Side-chain substitutions in a nanobody against an HTH merR-type domain-containing protein

Target, an HTH merR-type domain-containing protein (possibly a single domain of it): MLTFTRGKLSKMSGVHIETIRFYENEGVLPEPKRAHNGYRLYDKKYVLMLSFITEARKLDFSLKEIREIIKSLFEKQSKTEAEQLLEQKVEDIQHSIQELKKRKAAIQLLTKQTIANIS

Starting binder, a nanobody (VHH) of 118 residues: QVQLQESGGGLVQPGGSLRLSCAASGFTISVYSMSWVRQAPGEGREWVSSIYVLTGLTYYADSVKGRFTIARDNVKNTLYLLMDSLKSDDTAVYYCARADFWSGDFSWGQGTQVTVSS

Co-folded model of the target and the binder:
């Protein structure tokens, strides 16, 4: 079985060791199993988790949202729950798009009123 | 069947260039995060570069930034690593890797040898 120390996980994932520690402290990364000698056993799933966290942060997922998705998929082993969390994110984004459209329309109306009052 | 086949390695002088290819079959390359990883003699595997599926962004290890470029050709279903300004420290077997977060699966190719030597 291929296992990593935190240092090797950092090298294999390309994520800085302090960032890995931060995610562990925030509960985004689940606590790894330990060997009989007490060492943390990071396996290949941790490389996948770090890759997902990196992308999800760029997509404006919160650490809380990321934590719940990772927990659902890797601790609870529930793809259905993870899919529901992603669908909720899509709904949140759709709502934000509608709110931004309202703001755009309001600003466009102000521009038209300003132009009409000057002319 | 998922298969990854690396090619394009060889012997090159310091300062030279190579293009590695990874032909993928059994899956569509554009719907997975793809990586290059290398293993120098007597060392563990080291991440080199990735192109991430969700964002399409590319990332590089500090040791190769500015010298290496990852790219993919979705029509040919092929991942590339363009290597410029090669150094002796770049000598390694280079592996193409597919990461699948949802299945928890991580697949490797057979590797291609790059040797940088004068």
């Amino acid at each position: 079985m291929l296992t990593f120390t935190r240092g090797k996980l950092s090298k294999m994932s390309g994520v800085h060791i302090e960032t890995i520690r931060f995610y562990e402290n925030e509960g985004v990364l689940p606590e790894p199993k330990r060997a009989h000698n007490g060492y943390r056993l990071y396996d290949k799933k941790y490389v996948l988790m770090l890759s997902f966290i990196t992308e999800a942060r760029k997509l404006d997922f919160s650490l809380k949202e990321i934590r719940e998705i990772i927990k659902s998929l890797f601790e609870k082993q529930s793809k259905t729950e993870a899919e529901q969390l992603l669908e909720q994110k899509v709904e949140d984004i759709q709502h934000s798009i509608q709110e931004l459209k309202k703001r755009k329309a309001a600003i466009q109306l102000l521009t038209k009123q300003t132009i009409a009052n000057i002319s | 069947q998922v298969q990854l086949q690396e090619s394009g390695g060889g012997l090159v002088q310091p300062g030279g260039s190579l293009r590695l290819s990874c032909a993928a079959s059994g899956f569509t390359i554009s719907v997975y995060s793809m990586s290059w990883v290398r293993q120098a003699p007597g060392e563990g595997r080291e991440w080199v570069s990735s192109i991430y599926v969700l964002t399409g962004l590319t990332y590089y290890a500090d040791s190769v930034k500015g010298r290496f470029t990852i790219a993919r050709d979705n029509v040919k279903n092929t991942l590339y690593l363009l290597m410029d300004s090669l150094k002796s420290d770049d000598t390694a077997v280079y592996y193409c890797a597919r990461a699948d977060f949802w299945s928890g699966d991580f697949s490797w190719g057979q590797g291609t040898q790059v040797t940088v030597s004068s």

The site lay mostly on target helices. At the start, the binder's CDR2 loop gathered around target Glu55, Lys58 and Leu59, while its CDR3 loop met a hydrophobic surface that included target Leu48, Phe52, Leu73 and Leu86. Binder framework residues covered target Met12 and Gly14. Residues are numbered sequentially along each chain, without an antibody numbering scheme.

Nothing here was measured: the structures were predicted, and each effect on binding was a computational judgment of the modeled interface. Each design was made from, and compared with, the best one so far, called the parent sequence.

1. The thing to know about F106W is that it was predicted to weaken the interaction with the target. Binder Phe106, in CDR3, had rested against target Leu48, but with tryptophan there the binder could not be placed reliably. The larger ring may have been too bulky, although there were no dependable contacts to confirm this. The parent sequence was kept.

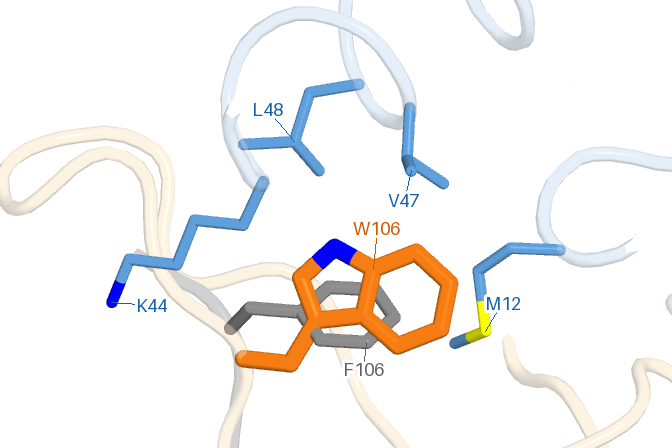
F106W overlaid on the parent's pose, with the old side chain in gray, the new one in orange, and target Met12, Lys44, Val47 and Leu48 in blue. Only one of the repeated predictions is pictured each time, with dashes for its possible hydrogen bonds; some don't hold up in repeat predictions, and the text doesn't count them.

2. Modeling suggested that, upon G104W, the binder gained affinity for the target. Gly104 in CDR3 had only grazed target Lys44 and Leu48, whereas tryptophan lay against Lys45, Leu48, Met49 and Leu73. Covering this largely nonpolar patch probably outweighed the loss of contact between binder Phe101 and target Phe74. Binder Arg45 also reached target Met12, and the design became the parent sequence.

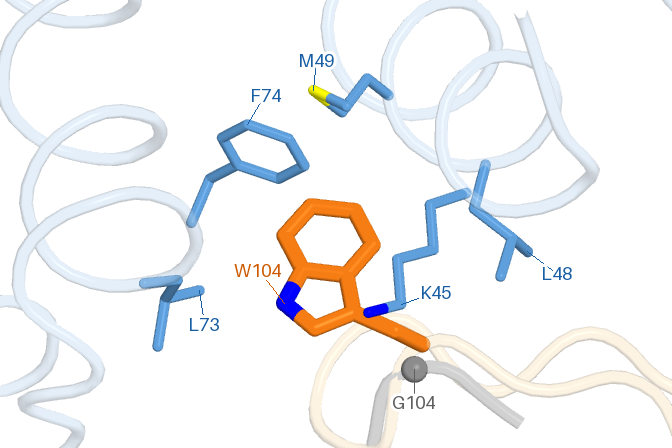
G104W with target Lys45, Leu48, Met49, Leu73 and Phe74.

3. Swapped into the parent sequence, S33N greatly boosted predicted binding. Ser33 in CDR1 had scarcely reached target Glu55, but the longer asparagine formed a hydrogen bond with it. An amide is a good donor for a carboxylate, which plausibly explained the gain. Contacts also shifted elsewhere: binder Phe101 picked up target Met49, for example, and binder Asp105 lost a salt bridge to target Lys44. The substitution was carried forward.

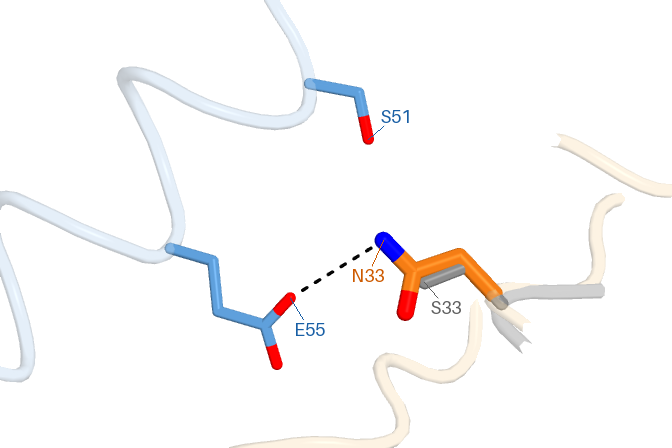
S33N with target Ser51 and Glu55.

4. Our calculations indicated that V53F strongly disfavored complex formation. Both valine and phenylalanine at this CDR2 position merely brushed target Glu55, so the local contacts did not explain the result. Farther away, binder Trp47 lost its backbone hydrogen bond to target Lys11, and binder Val37 and Phe101 left target Met12 and Leu48, respectively. The ring may have changed how the binder sat. Val53 was retained.

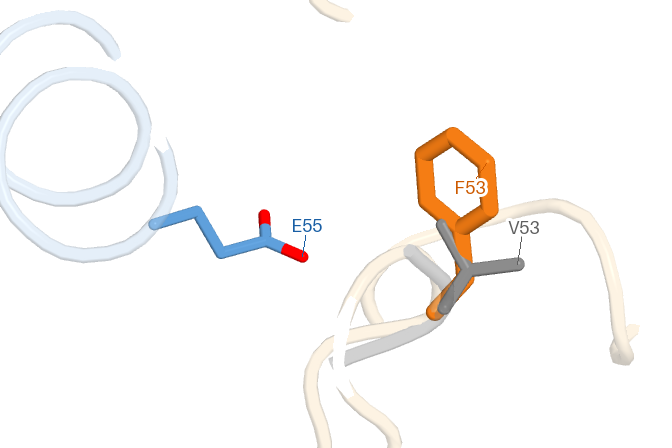
V53F with target Glu55.

5. The main point about W104L is that it weakened the modeled interaction. Binder Trp104 had by now spread across target Lys45, Leu48, Met49, Leu73 and Phe74. Leucine gave up Leu48 and Met49, as did binder Phe101. A hydrophobic side chain alone therefore seemed insufficient without the breadth of the indole ring, and tryptophan stayed.

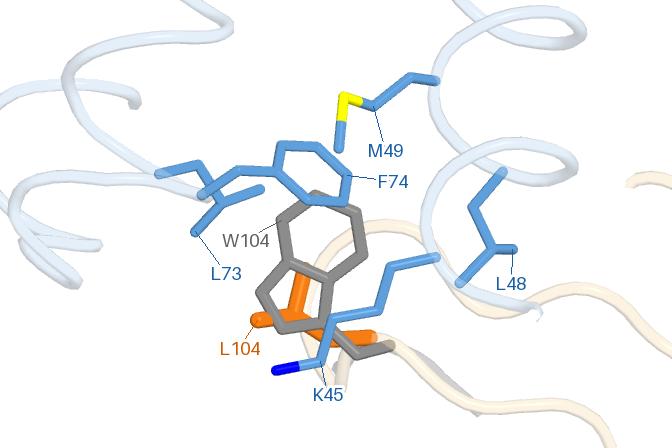
W104L with target Lys45, Leu48, Met49, Leu73 and Phe74.

6. Modeling suggested that, upon A99I, the binder roughly retained its affinity. Ala99 in CDR3 had made only glancing contact with target Leu48, and isoleucine settled against it. Other CDR3 residues already touched that leucine, so perhaps little surface remained to bury. An added contact did not guarantee a better design, and the parent sequence stood.

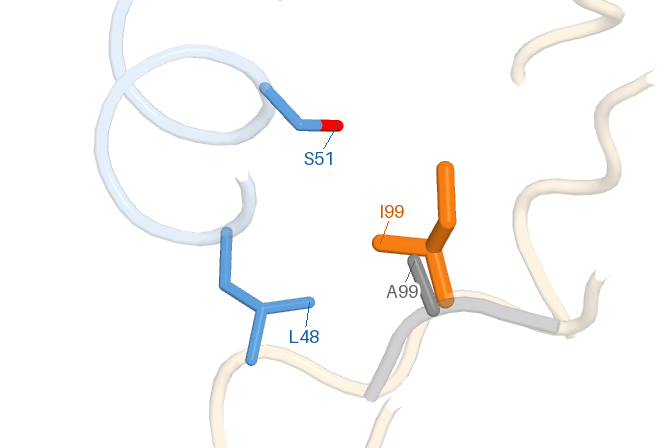
A99I with target Leu48 and Ser51.

7. Introduced into the parent sequence, F101Y severely impaired predicted binding. Phe101 in CDR3 had nestled among target Leu48, Met49, Phe52 and Leu73. Of these, tyrosine kept only Phe52, while forming hydrogen bonds to target Glu55 and the backbone of Ser51 and Phe52. The hydroxyl apparently drew the ring toward polar partners, and the new bonds did not repay the lost hydrophobic contact. The substitution was dropped.

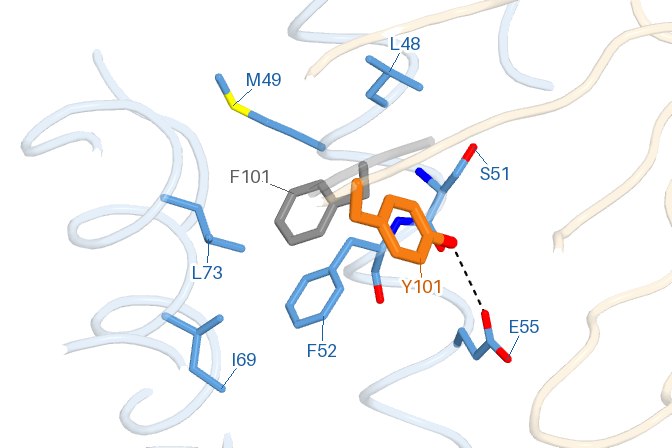
F101Y with target Leu48, Met49, Ser51, Phe52, Glu55, Ile69 and Leu73.

8. Our calculations indicated that F101G heavily disfavored complex formation. Glycine removed the entire side chain that had engaged target Leu48, Met49, Phe52 and Leu73, and no trustworthy arrangement of the complex emerged. An unfilled hydrophobic site and a more flexible loop were both plausible causes. Binder Phe101 remained.

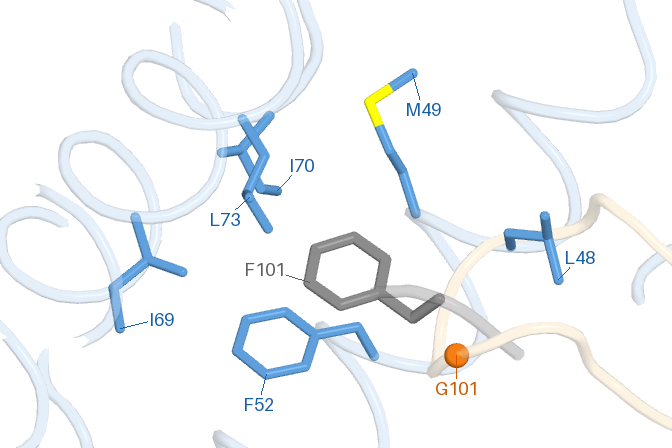
F101G overlaid on the parent's pose, with target Leu48, Met49, Phe52, Ile69, Ile70 and Leu73.

9. The thing to know about F106L is that it was predicted to strengthen the interaction. In the parent, binder Phe106 had touched target Met12, Lys44, Val47 and Leu48, and leucine kept all but Met12. The contacts alone did not explain the gain. Taken with the tryptophan result, it suggested that a smaller aliphatic side chain fitted this spot more comfortably. This design became the parent sequence.

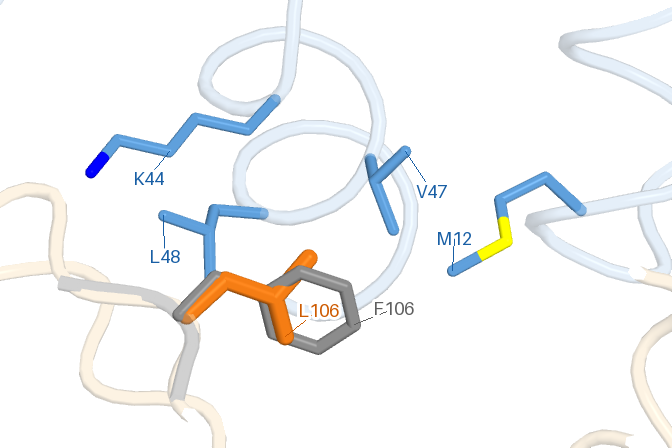
F106L with target Met12, Lys44, Val47 and Leu48.

10. Modeling suggested that, upon D105Y, the binder lost much of its affinity. Asp105 in CDR3 had only skimmed target Leu48, yet the tyrosine design yielded no reliable binding mode. The cause was unclear from the contacts. Aspartate may have supported the loop's shape or complemented nearby target Lys44, or the ring may simply have lacked room. Aspartate was kept.

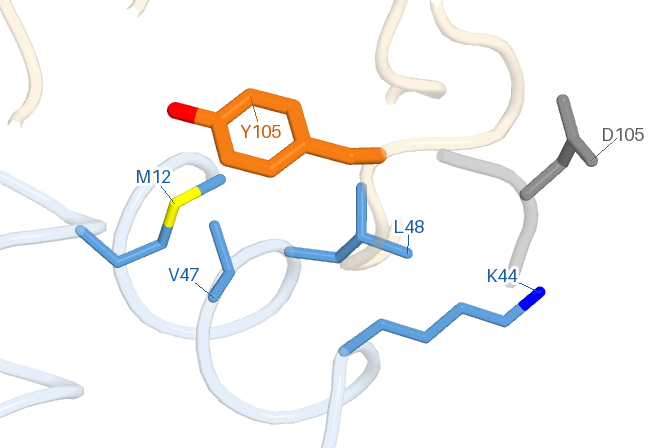
D105Y overlaid on the parent's pose, with target Met12, Lys44, Val47 and Leu48.

11. Placed in the parent sequence, W102I sharply reduced predicted binding. Trp102 in CDR3 had lain against target Ile69, Leu73 and Leu86, whereas isoleucine touched only Lys79. Binder Phe101 gained contact with target Ile69, but this did not rescue the design. The short, branched side chain probably could not span the hydrophobic surface that the indole had covered, and it was not adopted.

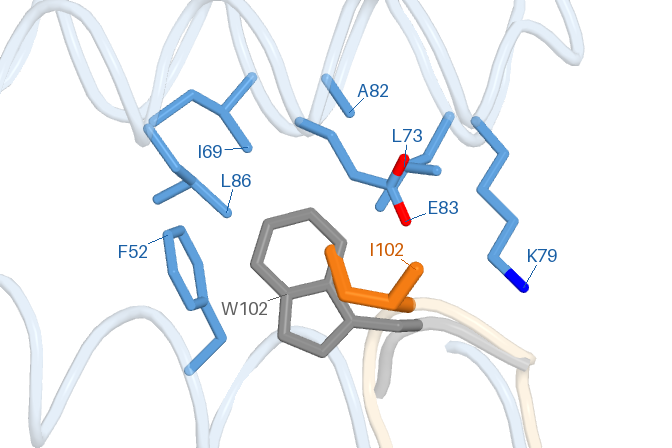
W102I with target Phe52, Ile69, Leu73, Lys79, Ala82, Glu83 and Leu86.

12. Our calculations indicated that L54H was about neutral toward complex formation. Leu54 in CDR2 had contacted target Glu55 and Leu59 and made a backbone hydrogen bond to Glu55. Histidine lost Leu59 but preserved both interactions with Glu55, which suggested that these mattered more. The parent sequence was unchanged.

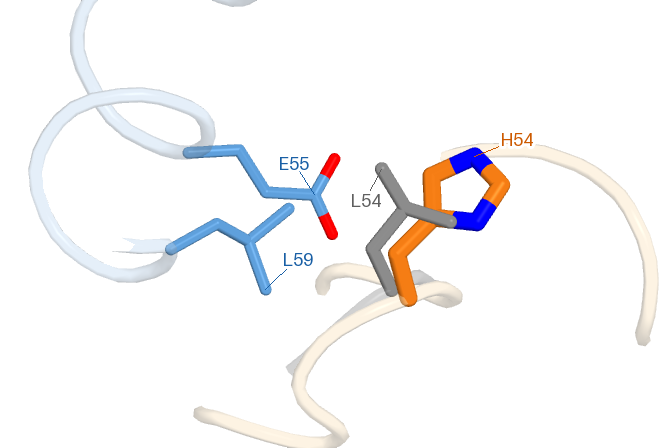
L54H with target Glu55 and Leu59.

13. What mattered about W104F was that it weakened the computed interaction. Phenylalanine maintained the contacts with target Lys45, Leu48, Leu73 and Phe74 but did not reach Met49. Leucine had missed that methionine too, so the advantage of tryptophan seemed to lie in covering the whole patch. Binder Trp104 stayed.

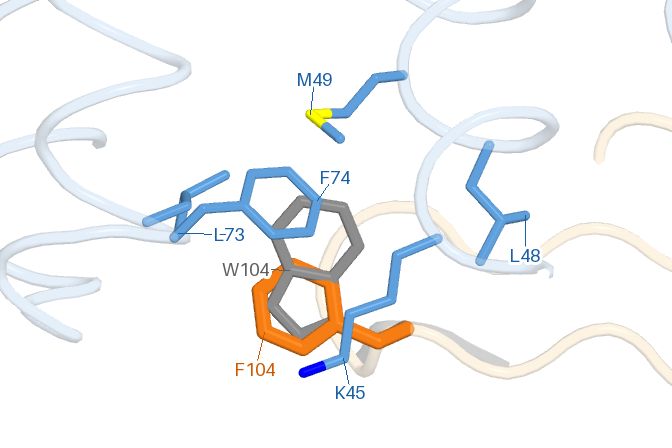
W104F with target Lys45, Leu48, Met49, Leu73 and Phe74.

14. Modeling suggested that, upon F101S, the binder suffered a large loss of affinity. Serine traded the ring's hydrophobic contacts for a hydrogen bond to the backbone of target Leu48 and a contact with Phe74. More hydrogen bonds appeared elsewhere, but binder Trp104 came away from target Lys45, Leu48 and Met49. As with tyrosine, polar bonds seemed a poor exchange for nonpolar burial, and the design was set aside.

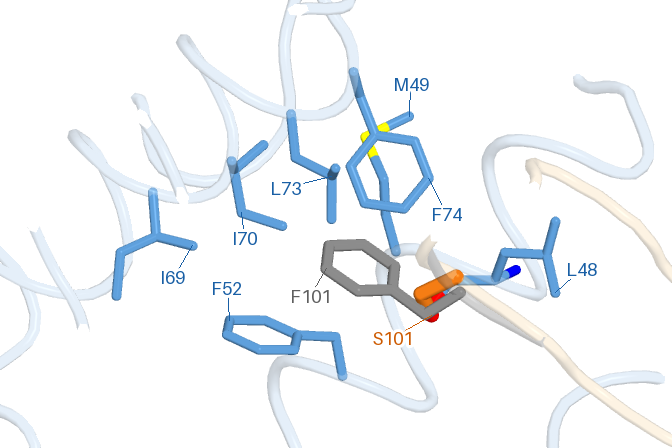
F101S with target Leu48, Met49, Phe52, Ile69, Ile70, Leu73 and Phe74.

15. Swapped into a parent sequence that now carried Leu106, W104L greatly impaired predicted binding. Leucine held only target Leu73 and Phe74, losing Lys45 as well as Leu48 and Met49. The penalty was larger than in design 5, which suggested that the cost of a substitution could depend on its neighbors in the loop. Tryptophan was again retained.

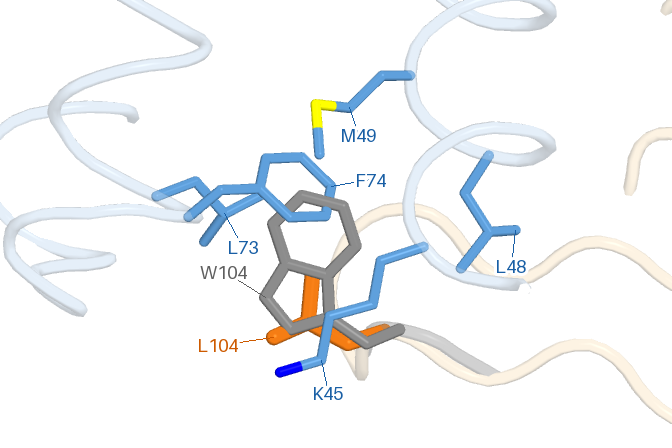
W104L with target Lys45, Leu48, Met49, Leu73 and Phe74.

16. Our calculations indicated that L106I made little difference to complex formation. Isoleucine stayed against target Val47 and Leu48 while letting go of Lys44. The two isomers are alike in size and hydrophobicity, and covering the nonpolar pair appeared to be enough. The parent sequence kept Leu106.

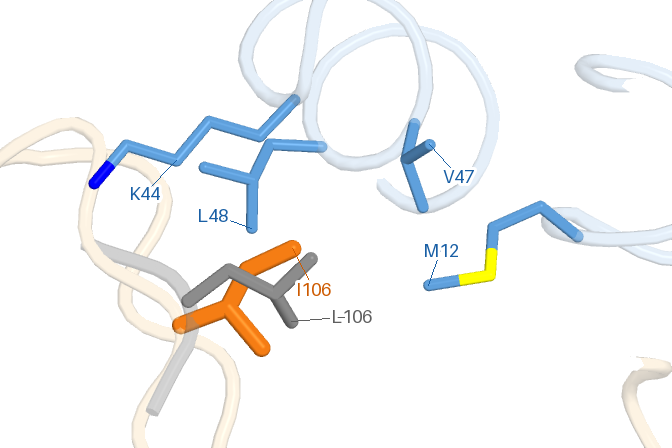
L106I with target Met12, Lys44, Val47 and Leu48.

17. The thing to know about L54R is that it was predicted to weaken the interaction severely. Binder Leu54 had sat against target Glu55 and Leu59, so arginine might have seemed a natural partner for the glutamate, but the complex could not be modeled with confidence. Since histidine had been tolerated, arginine's length or full positive charge was a likelier problem than polarity itself. Leucine remained.

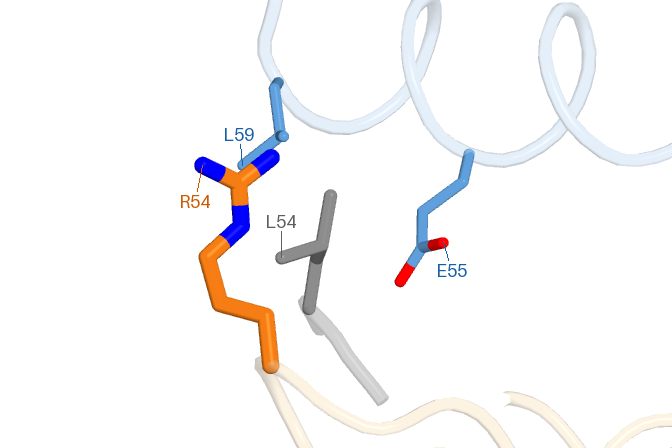
L54R overlaid on the parent's pose, with target Glu55 and Leu59.

18. Modeling suggested that, upon L57G, the binder kept about the same affinity. Leu57 in CDR2 had leaned on target Lys58, while glycine made no lasting contact with the target. That contact appeared dispensable, perhaps because binder Tyr59 also lay against the lysine. The substitution was not carried forward.

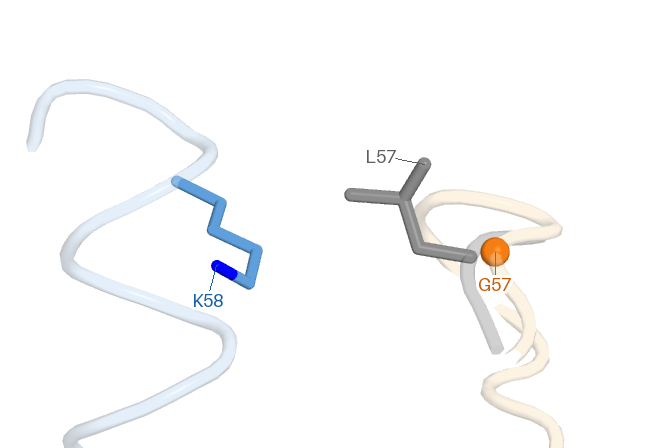
L57G with target Lys58.

19. Introduced into the parent sequence, F101M impaired predicted binding. Methionine preserved the contacts with target Met49, Phe52 and Leu73 and added Ile70, but lost Leu48. It cost less than tyrosine, glycine or serine had, probably because it still supplied nonpolar bulk, though a flexible chain may have filled the space less well than a rigid ring. Binder Phe101 was kept.

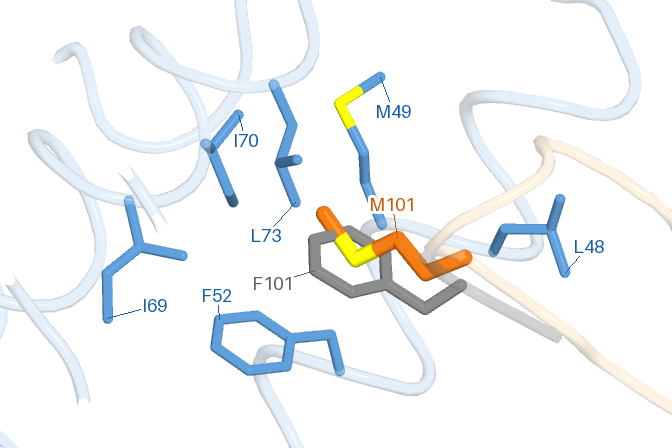
F101M with target Leu48, Met49, Phe52, Ile69, Ile70 and Leu73.

The best design overall carried S33N/G104W/F106L. It ranked far above the starting binder in the predictions, and its interface was modeled with confidence.

Final sequence: QVQLQESGGGLVQPGGSLRLSCAASGFTISVYNMSWVRQAPGEGREWVSSIYVLTGLTYYADSVKGRFTIARDNVKNTLYLLMDSLKSDDTAVYYCARADFWSWDLSWGQGTQVTVSS

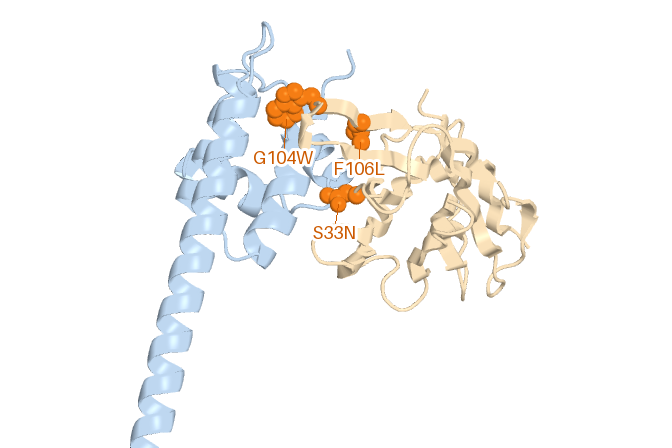
The whole final complex, with the target in pale blue, the binder in pale orange and the S33N/G104W/F106L side chains as orange spheres.

Against this target, the predictions favored large hydrophobic CDR3 side chains, each matched to its own patch. Binder position 101 did best with phenylalanine, set among target Leu48, Met49, Phe52 and Leu73. Tryptophan was preferred at binder position 102, against target Ile69, Leu73 and Leu86, and at position 104, where it stretched from target Lys45, Leu48 and Met49 to Leu73 and Phe74. Binder position 106 instead favored a medium aliphatic residue, leucine or isoleucine, against target Val47 and Leu48.

The polar part of the modeled interface centered on target Glu55, which took hydrogen bonds from binder Asn33 and from the backbone of binder Leu54 and Thr55. In the framework, binder Trp47 made a backbone hydrogen bond with target Lys11 and binder Trp108 covered target Met12, although neither was varied. The binder tolerated histidine at position 54, glycine at 57 and isoleucine at 99 without clear benefit.

The predictions argued against polar or tiny residues at binder position 101, and less strongly against methionine there. They also disfavored the smaller side chains tried at 102 and 104, arginine at 54, and added aromatic bulk at 53, 105 and 106. A new hydrogen bond was favored when it left the hydrophobic CDR3 contacts largely in place, and disfavored when it came at their expense.